# Interface mutations in a minibinder against an SsgA family regulator

A lone tryptophan, set in a beta strand, is the most distinctive residue of the site examined here. The site also includes neighbouring strands, several loops bearing aspartates and a leucine-rich helical stretch near the end of the chain. The target is a bacterial SsgA family sporulation/cell division regulator, possibly one domain of the full protein, and the binder is an 88-residue minibinder. Nothing here is measured at the bench: all structures and effects on binding are computed.

Target sequence: MTEMSEGIKPLSLDLRAPCLSSPGHVLDVRMGYRATDPFAVALDFSSGAGSVVWMVARDVLWHGLTEPAGDGDVRVTPDTDADGLRVVHVELTSPDGSLEVSIDAVEVSTFLRRTFDLVPTGWESDHLALDELIDSLLA

Starting binder sequence: SEEEREQLEKFIRIAEIIIELFEKGAIDEEKYDLVLKFMFAMGPYFHPPRYIPFDYDFFDEEDRERYLKFFKELREELIDLLEEVDNN

Predicted complex (target, then binder):
């Protein structure tokens, strides 16, 4: 019952990002955001044969633009690539392995600003339907 | 504020329901999706577990114990925050 919000359009950004854990490879990445899940950004990593989706806290991505953020399973670290462009390194770790990608910092910051225009910091809770969540958990 | 207090009370209630569901083994795929949604919403109050299985099919007993620990600790943090609101 957590889907089908027909009146709310999700934000998305498609980009390609170098895979640092497999040098020479570039991944298709879709960043997604929905007002009905206001604290999280979906990172969809696809290779054409399938996809892996990670849910990352919006605040971790935002803070990671300027200083290392997150812990163990998700780390976002600002850096500069070999061409001198600002990037963020996103490191995702699971029992099955790890994935590290380098994403253009301007693309990430621009996407996050769109999410803040949709649901400003501090207003995320207004987009939660808490009574409906309670009812669904008890059903 | 009054609105802030009421919201914290609902957060605590949801955490209590989730704890009970995990303890009773009553989490199915649909409820698991709701648990993840709530867990990410609580990020401003308490950071999530180090590993979060995205797919219910990968959810196991070790994950269940990790979630129980997380939601019990979250509940305590929310109660502390509610007391701070009540004292202001």
């Amino acid at each position: 019952m957590t889907e089908m919000s027909e009146g709310i359009k999700p934000l998305s950004l498609d980009l390609r990002a170098p895979c640092l854990s497999s040098p020479g490879h570039v991944l298709d990445v879709r960043m997604g955001y929905r007002a009905t899940d206001p604290f999280a950004v979906a990172l969809d990593f696809s290779s054409g044969a399938g996809s892996v989706v990670w849910m990352v806290a919006r605040d971790v991505l935002w803070h990671g633009l300027t200083e290392p953020a997150g812990d163990g399973d998700v780390r976002v670290t600002p850096d500069t690539d070999a061409d001198g462009l600002r990037v963020v390194h996103v490191e995702l770790t699971s029992p099955d392995g790890s994935l590290e990608v380098s994403i253009d910092a301007v693309e990430v910051s621009t996407f996050l600003r769109r999410t803040f225009d949709l649901v400003p910091t501090g207003w995320e809770s207004d987009h939660l339907a808490l009574d409906e969540l309670i009812d669904s958990l008890l059903a | 504020s009054e609105e802030e207090r009421e919201q914290l009370e609902k957060f605590i209630r949801i955490a209590e329901i989730i704890i009970e569901l995990f303890e009773k083994g009553a989490i199915d795929e649909e409820k698991y999706d709701l648990v993840l949604k709530f867990m990410f919403a609580m990020g401003p109050y308490f950071h999530p577990p180090r590993y979060i299985p995205f797919d219910y099919d990968f959810f196991d007993e070790e994950d269940r114990e990790r979630y129980l620990k997380f939601f019990k600790e979250l509940r305590e943090e929310l109660i502390d925050l509610l007391e701070e609101v009540d004292n202001n």

Initially, binder helix 1 lies against target Leu130, Leu133, Ile134, Leu137 and Leu138. Helix 2 runs from that patch to target Phe39, Ala40 and Met55, and the binder loop that follows reaches target Trp54, Asp73 and Pro95. Each trial mutates the working design, meaning the best design so far, and is judged against it.

## The binder loop and the target's terminal helix

Trial 1 puts aspartate in place of binder Tyr51, with no appreciable effect on affinity expected. The tyrosine, in the loop, rests on target Ser94 and Pro95 and forms a backbone hydrogen bond with target Asp73. The aspartate has no lasting contact, the pose shifts, and binder Ala41 leaves target Leu128. The contacts do not explain why these losses are tolerated. Tyr51 stays.

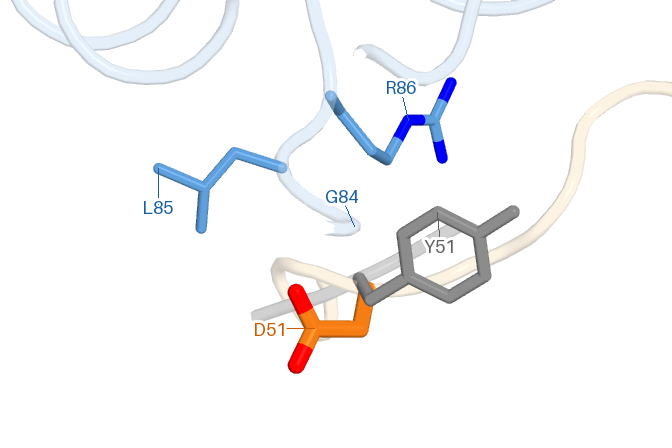
Aspartate (orange) in place of binder Tyr51 (gray), with the old binder superposed on the new pose and target Gly84, Leu85 and Arg86 in blue. Here and below, any dashes link polar atoms that lie close in one sampled model; the text follows the consensus of the predictions, so the two can differ.

Trial 2 combines isoleucine in place of binder Leu21 with leucine in place of binder Lys31, and the predicted affinity trails that of the working design. Leu21 in helix 1 and Lys31 in helix 2 both lie against target Leu137, and the lysine also hydrogen bonds to the backbone of target Ala139. The variant cannot be placed reliably on the target. Leucine's side chain cannot donate that bond, which may contribute, but the two effects cannot be separated. Neither mutation is kept.

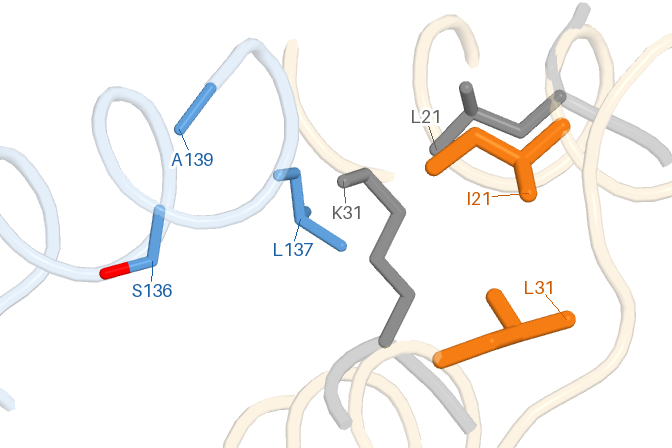
Isoleucine in place of binder Leu21 and leucine in place of Lys31, superposed on the earlier design's pose, with target Ser136, Leu137 and Ala139.

Trial 3, lysine in place of binder Arg13, registers as essentially no change in predicted binding. The arginine, in helix 1, only grazes target Ile134 and Leu138. The lysine settles against Ile134, while binder Tyr51 gains packing with target Asp73. One long, positive side chain probably serves as well as another at this margin of the interface. Arg13 is retained.

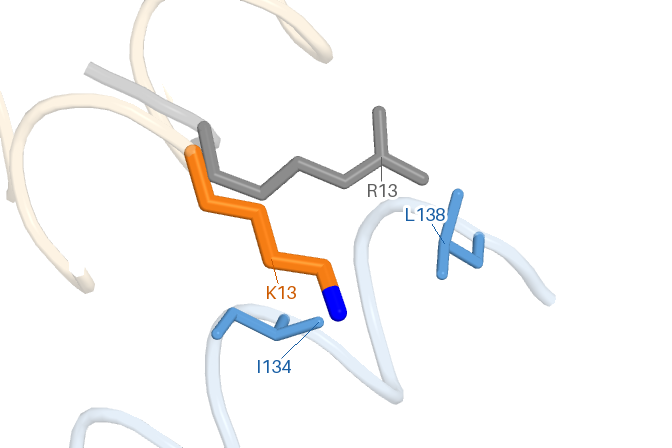
Lysine in place of binder Arg13, with target Ile134 and Leu138.

In trial 4, serine in place of binder Ile52 makes the modelled interaction stronger than that of the working design. This loop position has only marginal contact in either form, with target Asp73 as isoleucine and with target Trp54 as serine, so the contacts do not account for the gain. A small polar residue may suit a position that has little target surface to bury against. Ser52 is carried forward.

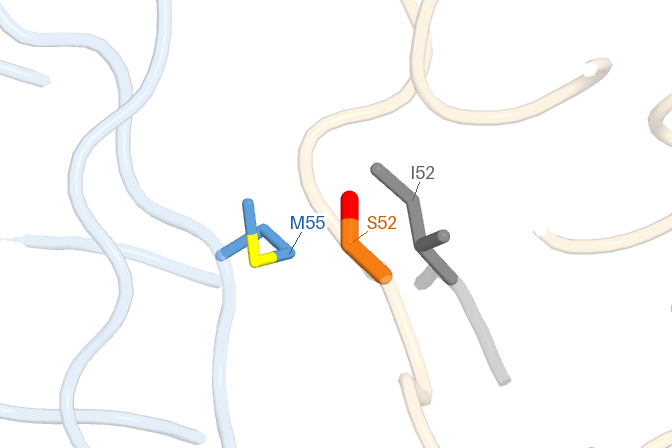
Serine in place of binder Ile52, with target Met55.

## The target's strands and binder helix 2

With leucine in place of binder Phe54 in trial 5, the binder is expected to grip the target about as tightly as the working design does. The phenylalanine, in the loop, lies on target Val53 and Met55. Leucine keeps both and adds target Trp54. In this pose, the strand appears to accept either an aliphatic or an aromatic hydrophobic partner. Phe54 remains.

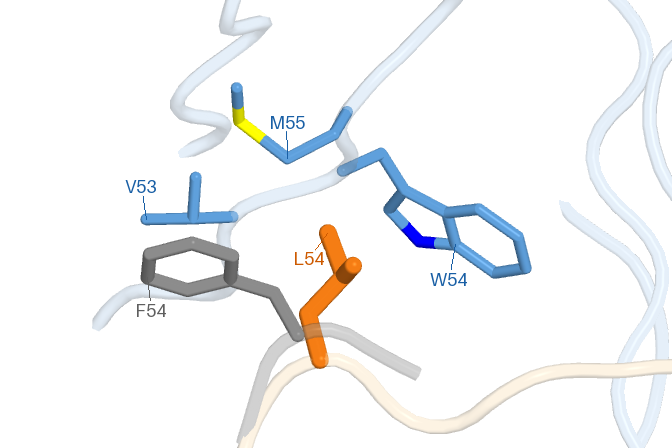
Leucine in place of binder Phe54, with target Val53, Trp54 and Met55.

Once asparagine stands in place of binder Lys37, in trial 6, the binder is predicted to bind more loosely. The lysine extends from helix 2 to hydrogen bond with the backbone of target Thr36 and lie alongside target Asp37. No dependable pose emerges for the variant, so its contacts are unknown. Asparagine is plausibly too short for this reach, and it offers no positive charge to the nearby aspartate. The mutation is discarded.

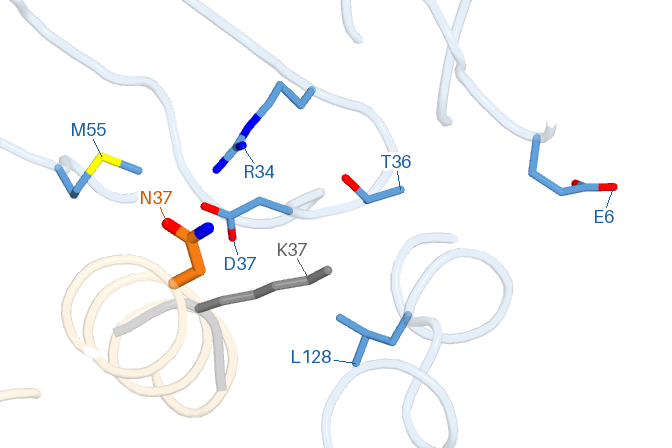
Asparagine in place of binder Lys37, with target residues including Arg34, Thr36, Asp37 and Leu128.

Trial 7 puts leucine in place of binder Arg50, and the expected effect on affinity is negligible. The arginine, in the loop, leans on target Asp73. The leucine instead meets target Asp71 and forms a backbone-to-backbone hydrogen bond with Asp73. Despite these acidic neighbours, the positive charge seems dispensable, or else the new contacts offset its loss. The working design keeps Arg50.

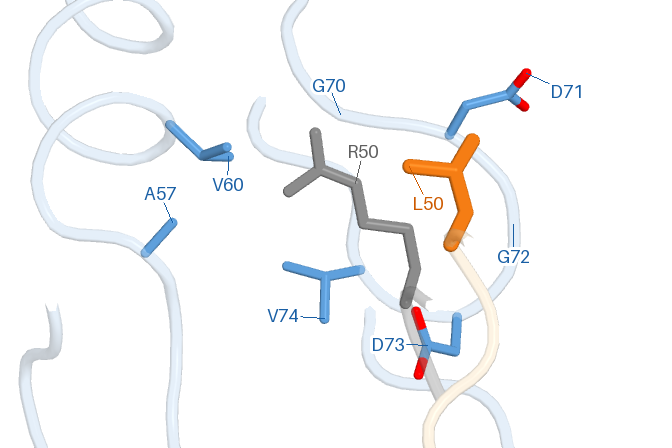
Leucine in place of binder Arg50, with target residues including Asp71, Gly72, Asp73 and Val74.

In trial 8, the computed affinity with tryptophan in place of binder Leu34 roughly equals that of the working design. From helix 2, the leucine touches target Leu133, Ser136 and Leu137. Tryptophan keeps the first two, exchanges Leu137 for target Glu132 and adds a hydrogen bond to Ser136. There is apparently room for a large ring, though the polar gain may only balance the hydrophobic loss. Leu34 stays.

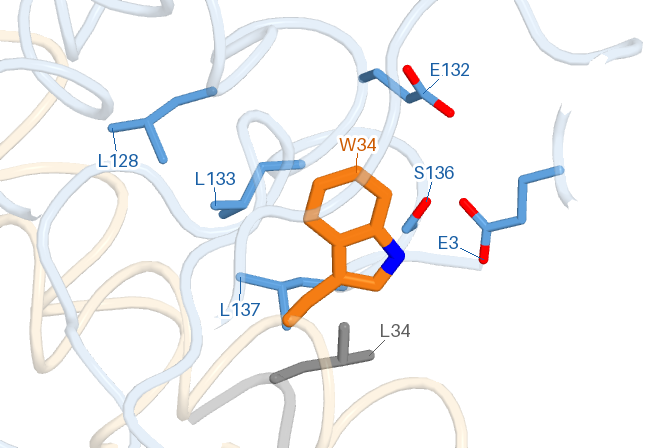
Tryptophan in place of binder Leu34, with target residues including Glu132, Leu133, Ser136 and Leu137.

## Binder helix 1 and the tryptophan strand

Trial 9 pairs valine in place of binder Ile18 with proline in place of binder Asp55, and predicted binding improves greatly over the working design. In helix 1, Ile18 sits against target Leu137, which the shorter valine only brushes. In the loop, Asp55 has no persistent partner, whereas proline lies on target Val52 and Trp54. The pose shifts, bringing binder Phe11 onto target Leu128, binder Phe54 onto target Trp54 and binder Phe58 onto target Ser94.

Proline restricts the backbone and its ring often sits well against aromatic residues, so it may both order the loop and supply a nonpolar surface. Neither mutation is tested alone, however, and the gain belongs to the pair. Both enter the working design.

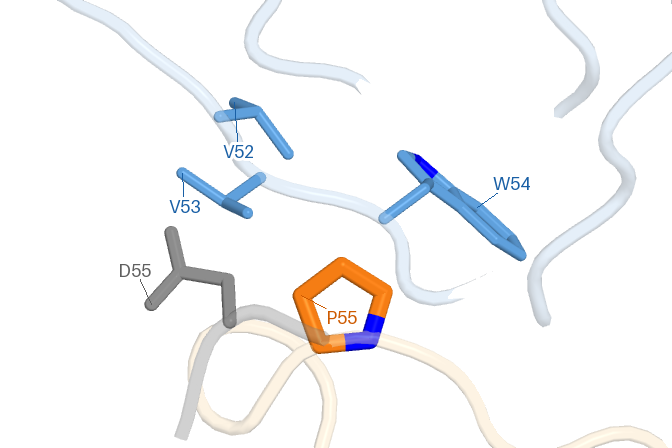
Proline in place of binder Asp55, with the old binder superposed on the new pose, beside target Val52, Val53 and Trp54.

In trial 10, phenylalanine in place of binder Lys10 makes the modelled interaction far weaker. The lysine, in helix 1, lies across target Leu130 and forms a salt bridge with target Asp131. Phenylalanine touches both, as well as target Ile134, but cannot pair with the charge. Binder Phe11 also leaves target Leu128, and binder Phe58 leaves target Asp96. The added packing is probably poor compensation for depriving a carboxylate of its partner. Lys10 is retained.

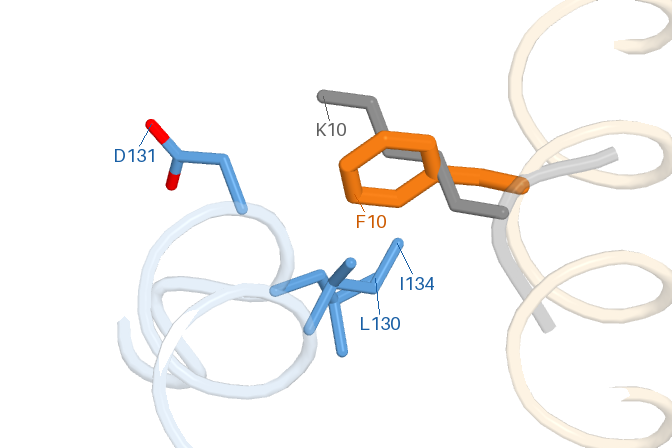
Phenylalanine in place of binder Lys10, with target Leu130, Asp131 and Ile134.

## Binder helix 2 beside the target's Thr36 loop

With arginine in place of binder Lys37 in trial 11, the binder is expected to grip the target far more tightly than the working design does. Arginine preserves the lysine's hydrogen bond to the backbone of target Thr36 and its contact with target Asp37. It also bonds to the backbones of target Leu128 and Ala129 and rests on target Leu133. Elsewhere, binder Val18 takes over from Leu21 against target Leu137, and binder Phe40 from Ala41 against target Phe39.

The broad guanidinium group donates hydrogen bonds in several directions, which likely lets it bridge target segments far apart in sequence. Taken with the asparagine result, this suggests that the position rewards a long, positive donor. Arg37 is carried forward.

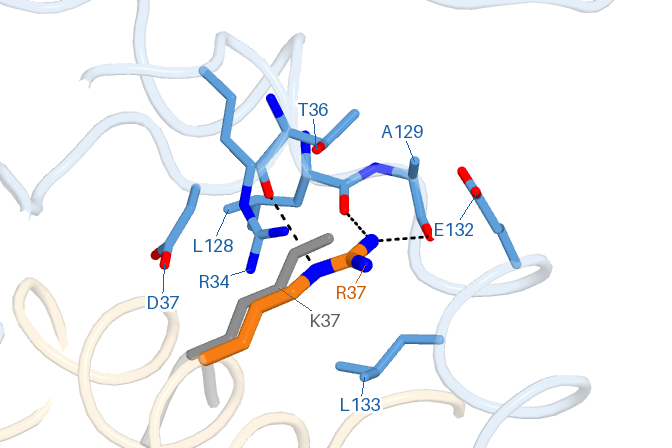
Arginine in place of binder Lys37, with target residues including Thr36, Asp37, Leu128, Ala129 and Leu133.

Once leucine stands in place of binder Phe40, in trial 12, the binder is predicted to bind much more loosely. The ring, on helix 2, covers target Phe39, Ala40, Met55, Val56 and Ala57, and leucine misses Phe39 and Val56. Other contacts rearrange: binder Ala41 regains target Phe39, for example, while binder Ile14 loses target Leu130. The smaller side chain probably underfills this broad nonpolar patch. Phe40 stays.

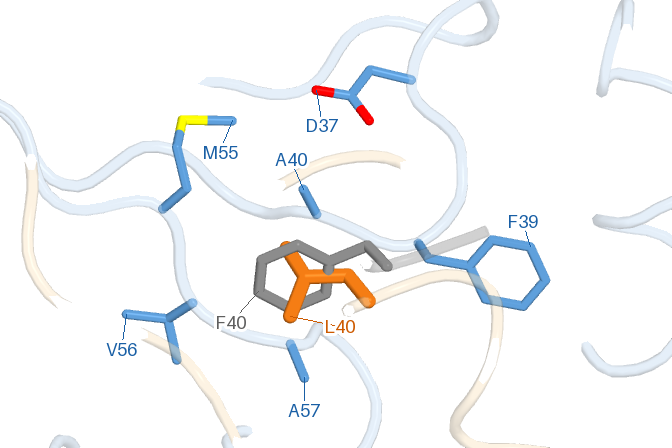
Leucine in place of binder Phe40, with target Asp37, Phe39, Ala40, Met55, Val56 and Ala57.

## Aromatic and charged contacts across the interface

Trial 13 puts proline in place of binder Phe54, and the predicted effect on affinity is severely detrimental. In the current pose the phenylalanine lies against target Trp54 and Pro95, whereas proline makes no sustained contact. Binder Arg37 also loses its hold on target Leu128, Ala129 and Leu133, although binder Asp33 gains a salt bridge with target Arg34. Since leucine is tolerated here in the earlier pose, the likely problem is proline's short reach or constrained backbone, and an aromatic ring may not be essential. Phe54 is kept.

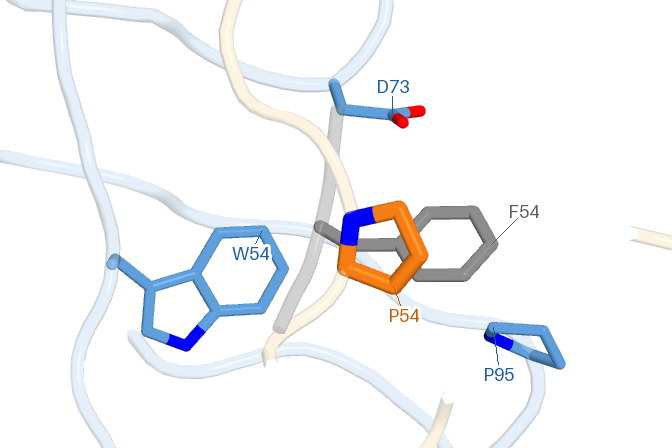
Proline in place of binder Phe54, with target Trp54, Asp73 and Pro95.

In trial 14, the computed affinity with tyrosine in place of binder Lys10 falls far short of the working design's. Tyrosine touches target Leu130, Asp131 and Ile134, and replaces the salt bridge to Asp131 with a hydrogen bond. Among other changes, binder Arg37 loses its bonds to target Thr36 and Leu128. Both aromatic replacements thus fare badly, suggesting that a neutral ring, even with a hydroxyl, cannot stand in for a flexible, charged side chain. Lys10 remains.

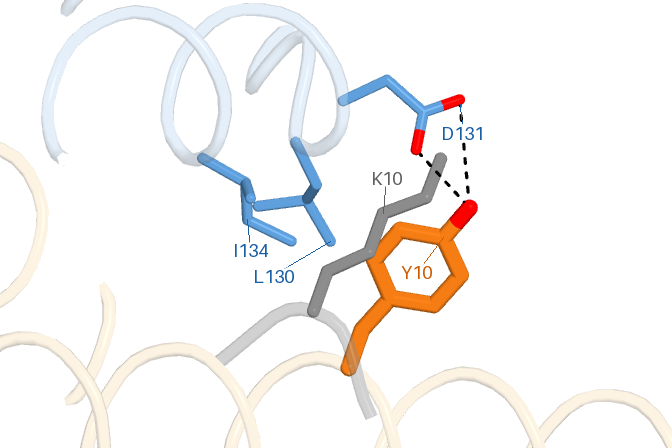
Tyrosine in place of binder Lys10, with target Leu130, Asp131 and Ile134.

Trial 15, isoleucine in place of binder Phe40, registers as a regression in predicted binding. Isoleucine keeps target Phe39, Ala40, Met55 and Ala57 but, like leucine, misses target Val56. Binder Phe38 gains target Leu133, while losses include the hydrogen bonds from binder Lys31 to target Ser136 and from binder Arg37 to target Leu128. Keeping Phe39 may explain the milder penalty than with leucine, yet neither branched side chain seems to match the flat ring. The mutation is not kept.

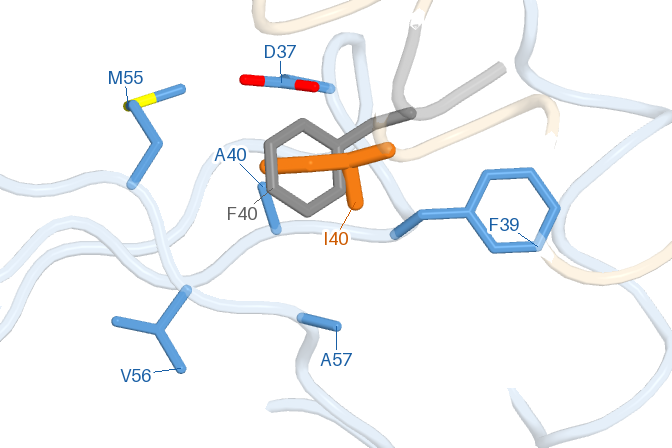
Isoleucine in place of binder Phe40, with target Asp37, Phe39, Ala40, Met55, Val56 and Ala57.

## The binder loop near target Asp71 and Asp73

In trial 16, aspartate in place of binder Ser52 leaves the modelled interaction neither clearly stronger nor weaker. The serine now touches target Val74, while aspartate meets target Asp73 with no evident penalty for the like charges. This fits the idea that the position suits small polar residues without needing serine specifically. Ser52 stays.

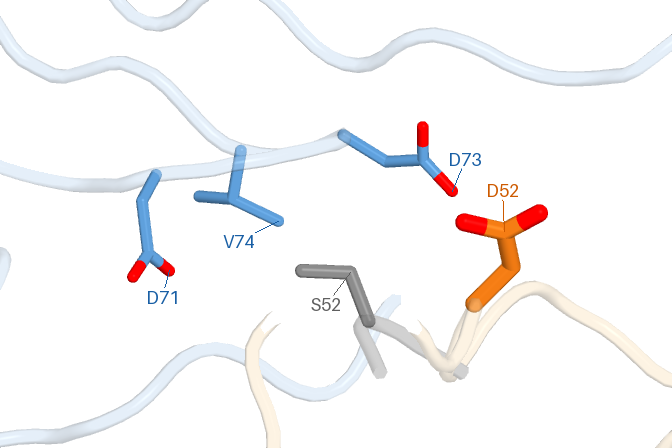
Aspartate in place of binder Ser52, with target Asp71, Asp73 and Val74.

With threonine in place of binder His47 in trial 17, the binder is expected to hold the target about as firmly as before. Neither residue makes a stable contact from this loop position, which probably explains the indifference. His47 is retained.

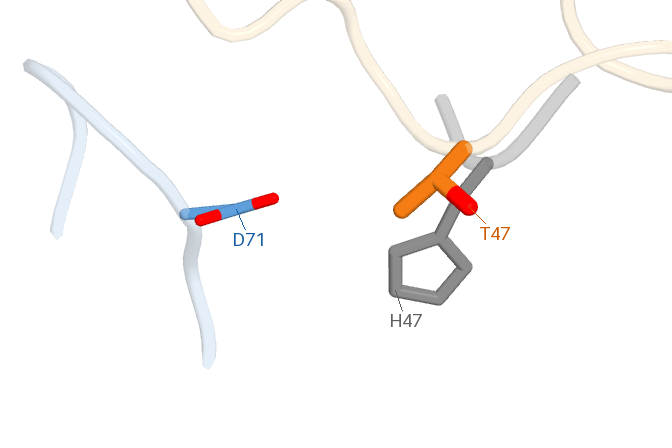
Threonine in place of binder His47, with target Asp71.

## The interface as a whole

The best design overall is the one from trial 11, carrying Val18, Arg37, Ser52 and Pro55. Its interface is modelled with confidence, and its predicted binding is far better than that of the starting design.

Final binder sequence: SEEEREQLEKFIRIAEIVIELFEKGAIDEEKYDLVLRFMFAMGPYFHPPRYSPFPYDFFDEEDRERYLKFFKELREELIDLLEEVDNN

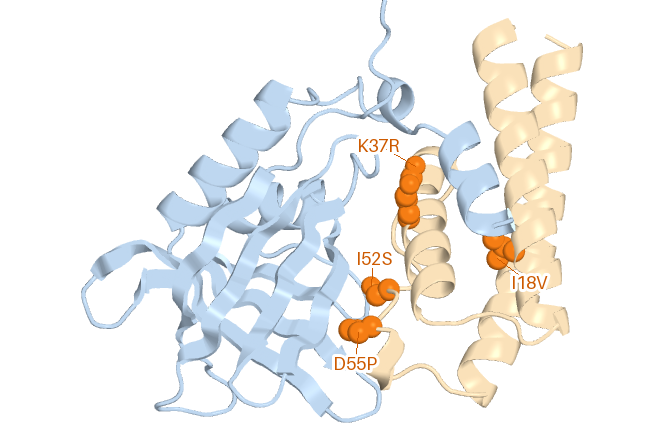
The final complex, with the target in pale blue, the binder in pale orange and the side chains that differ from the start as orange spheres.

The predictions favor a hydrophobic face, here binder Phe11, Ile14, Ile17, Val18 and Leu34, against the target's terminal helical stretch, supported by long, positive side chains. Binder Lys10 pairs with target Asp131, binder Lys31 bonds to the backbone at the target's end, and binder Arg37 links target Thr36 to Leu128 and Ala129. On the strands, they favor a broad aromatic ring at binder position 40, a projecting hydrophobic side chain at 54 and a small polar residue at 52. Binder Pro55 against target Trp54 is favored in combination with Val18.

Binder positions 13, 34, 47, 50 and 51 tolerate the replacements tried, without predicted gain. The predictions argue against aromatic residues at binder position 10, a short neutral side chain at 37, branched aliphatic residues at 40, proline at 54, and isoleucine at 21 together with leucine at 31.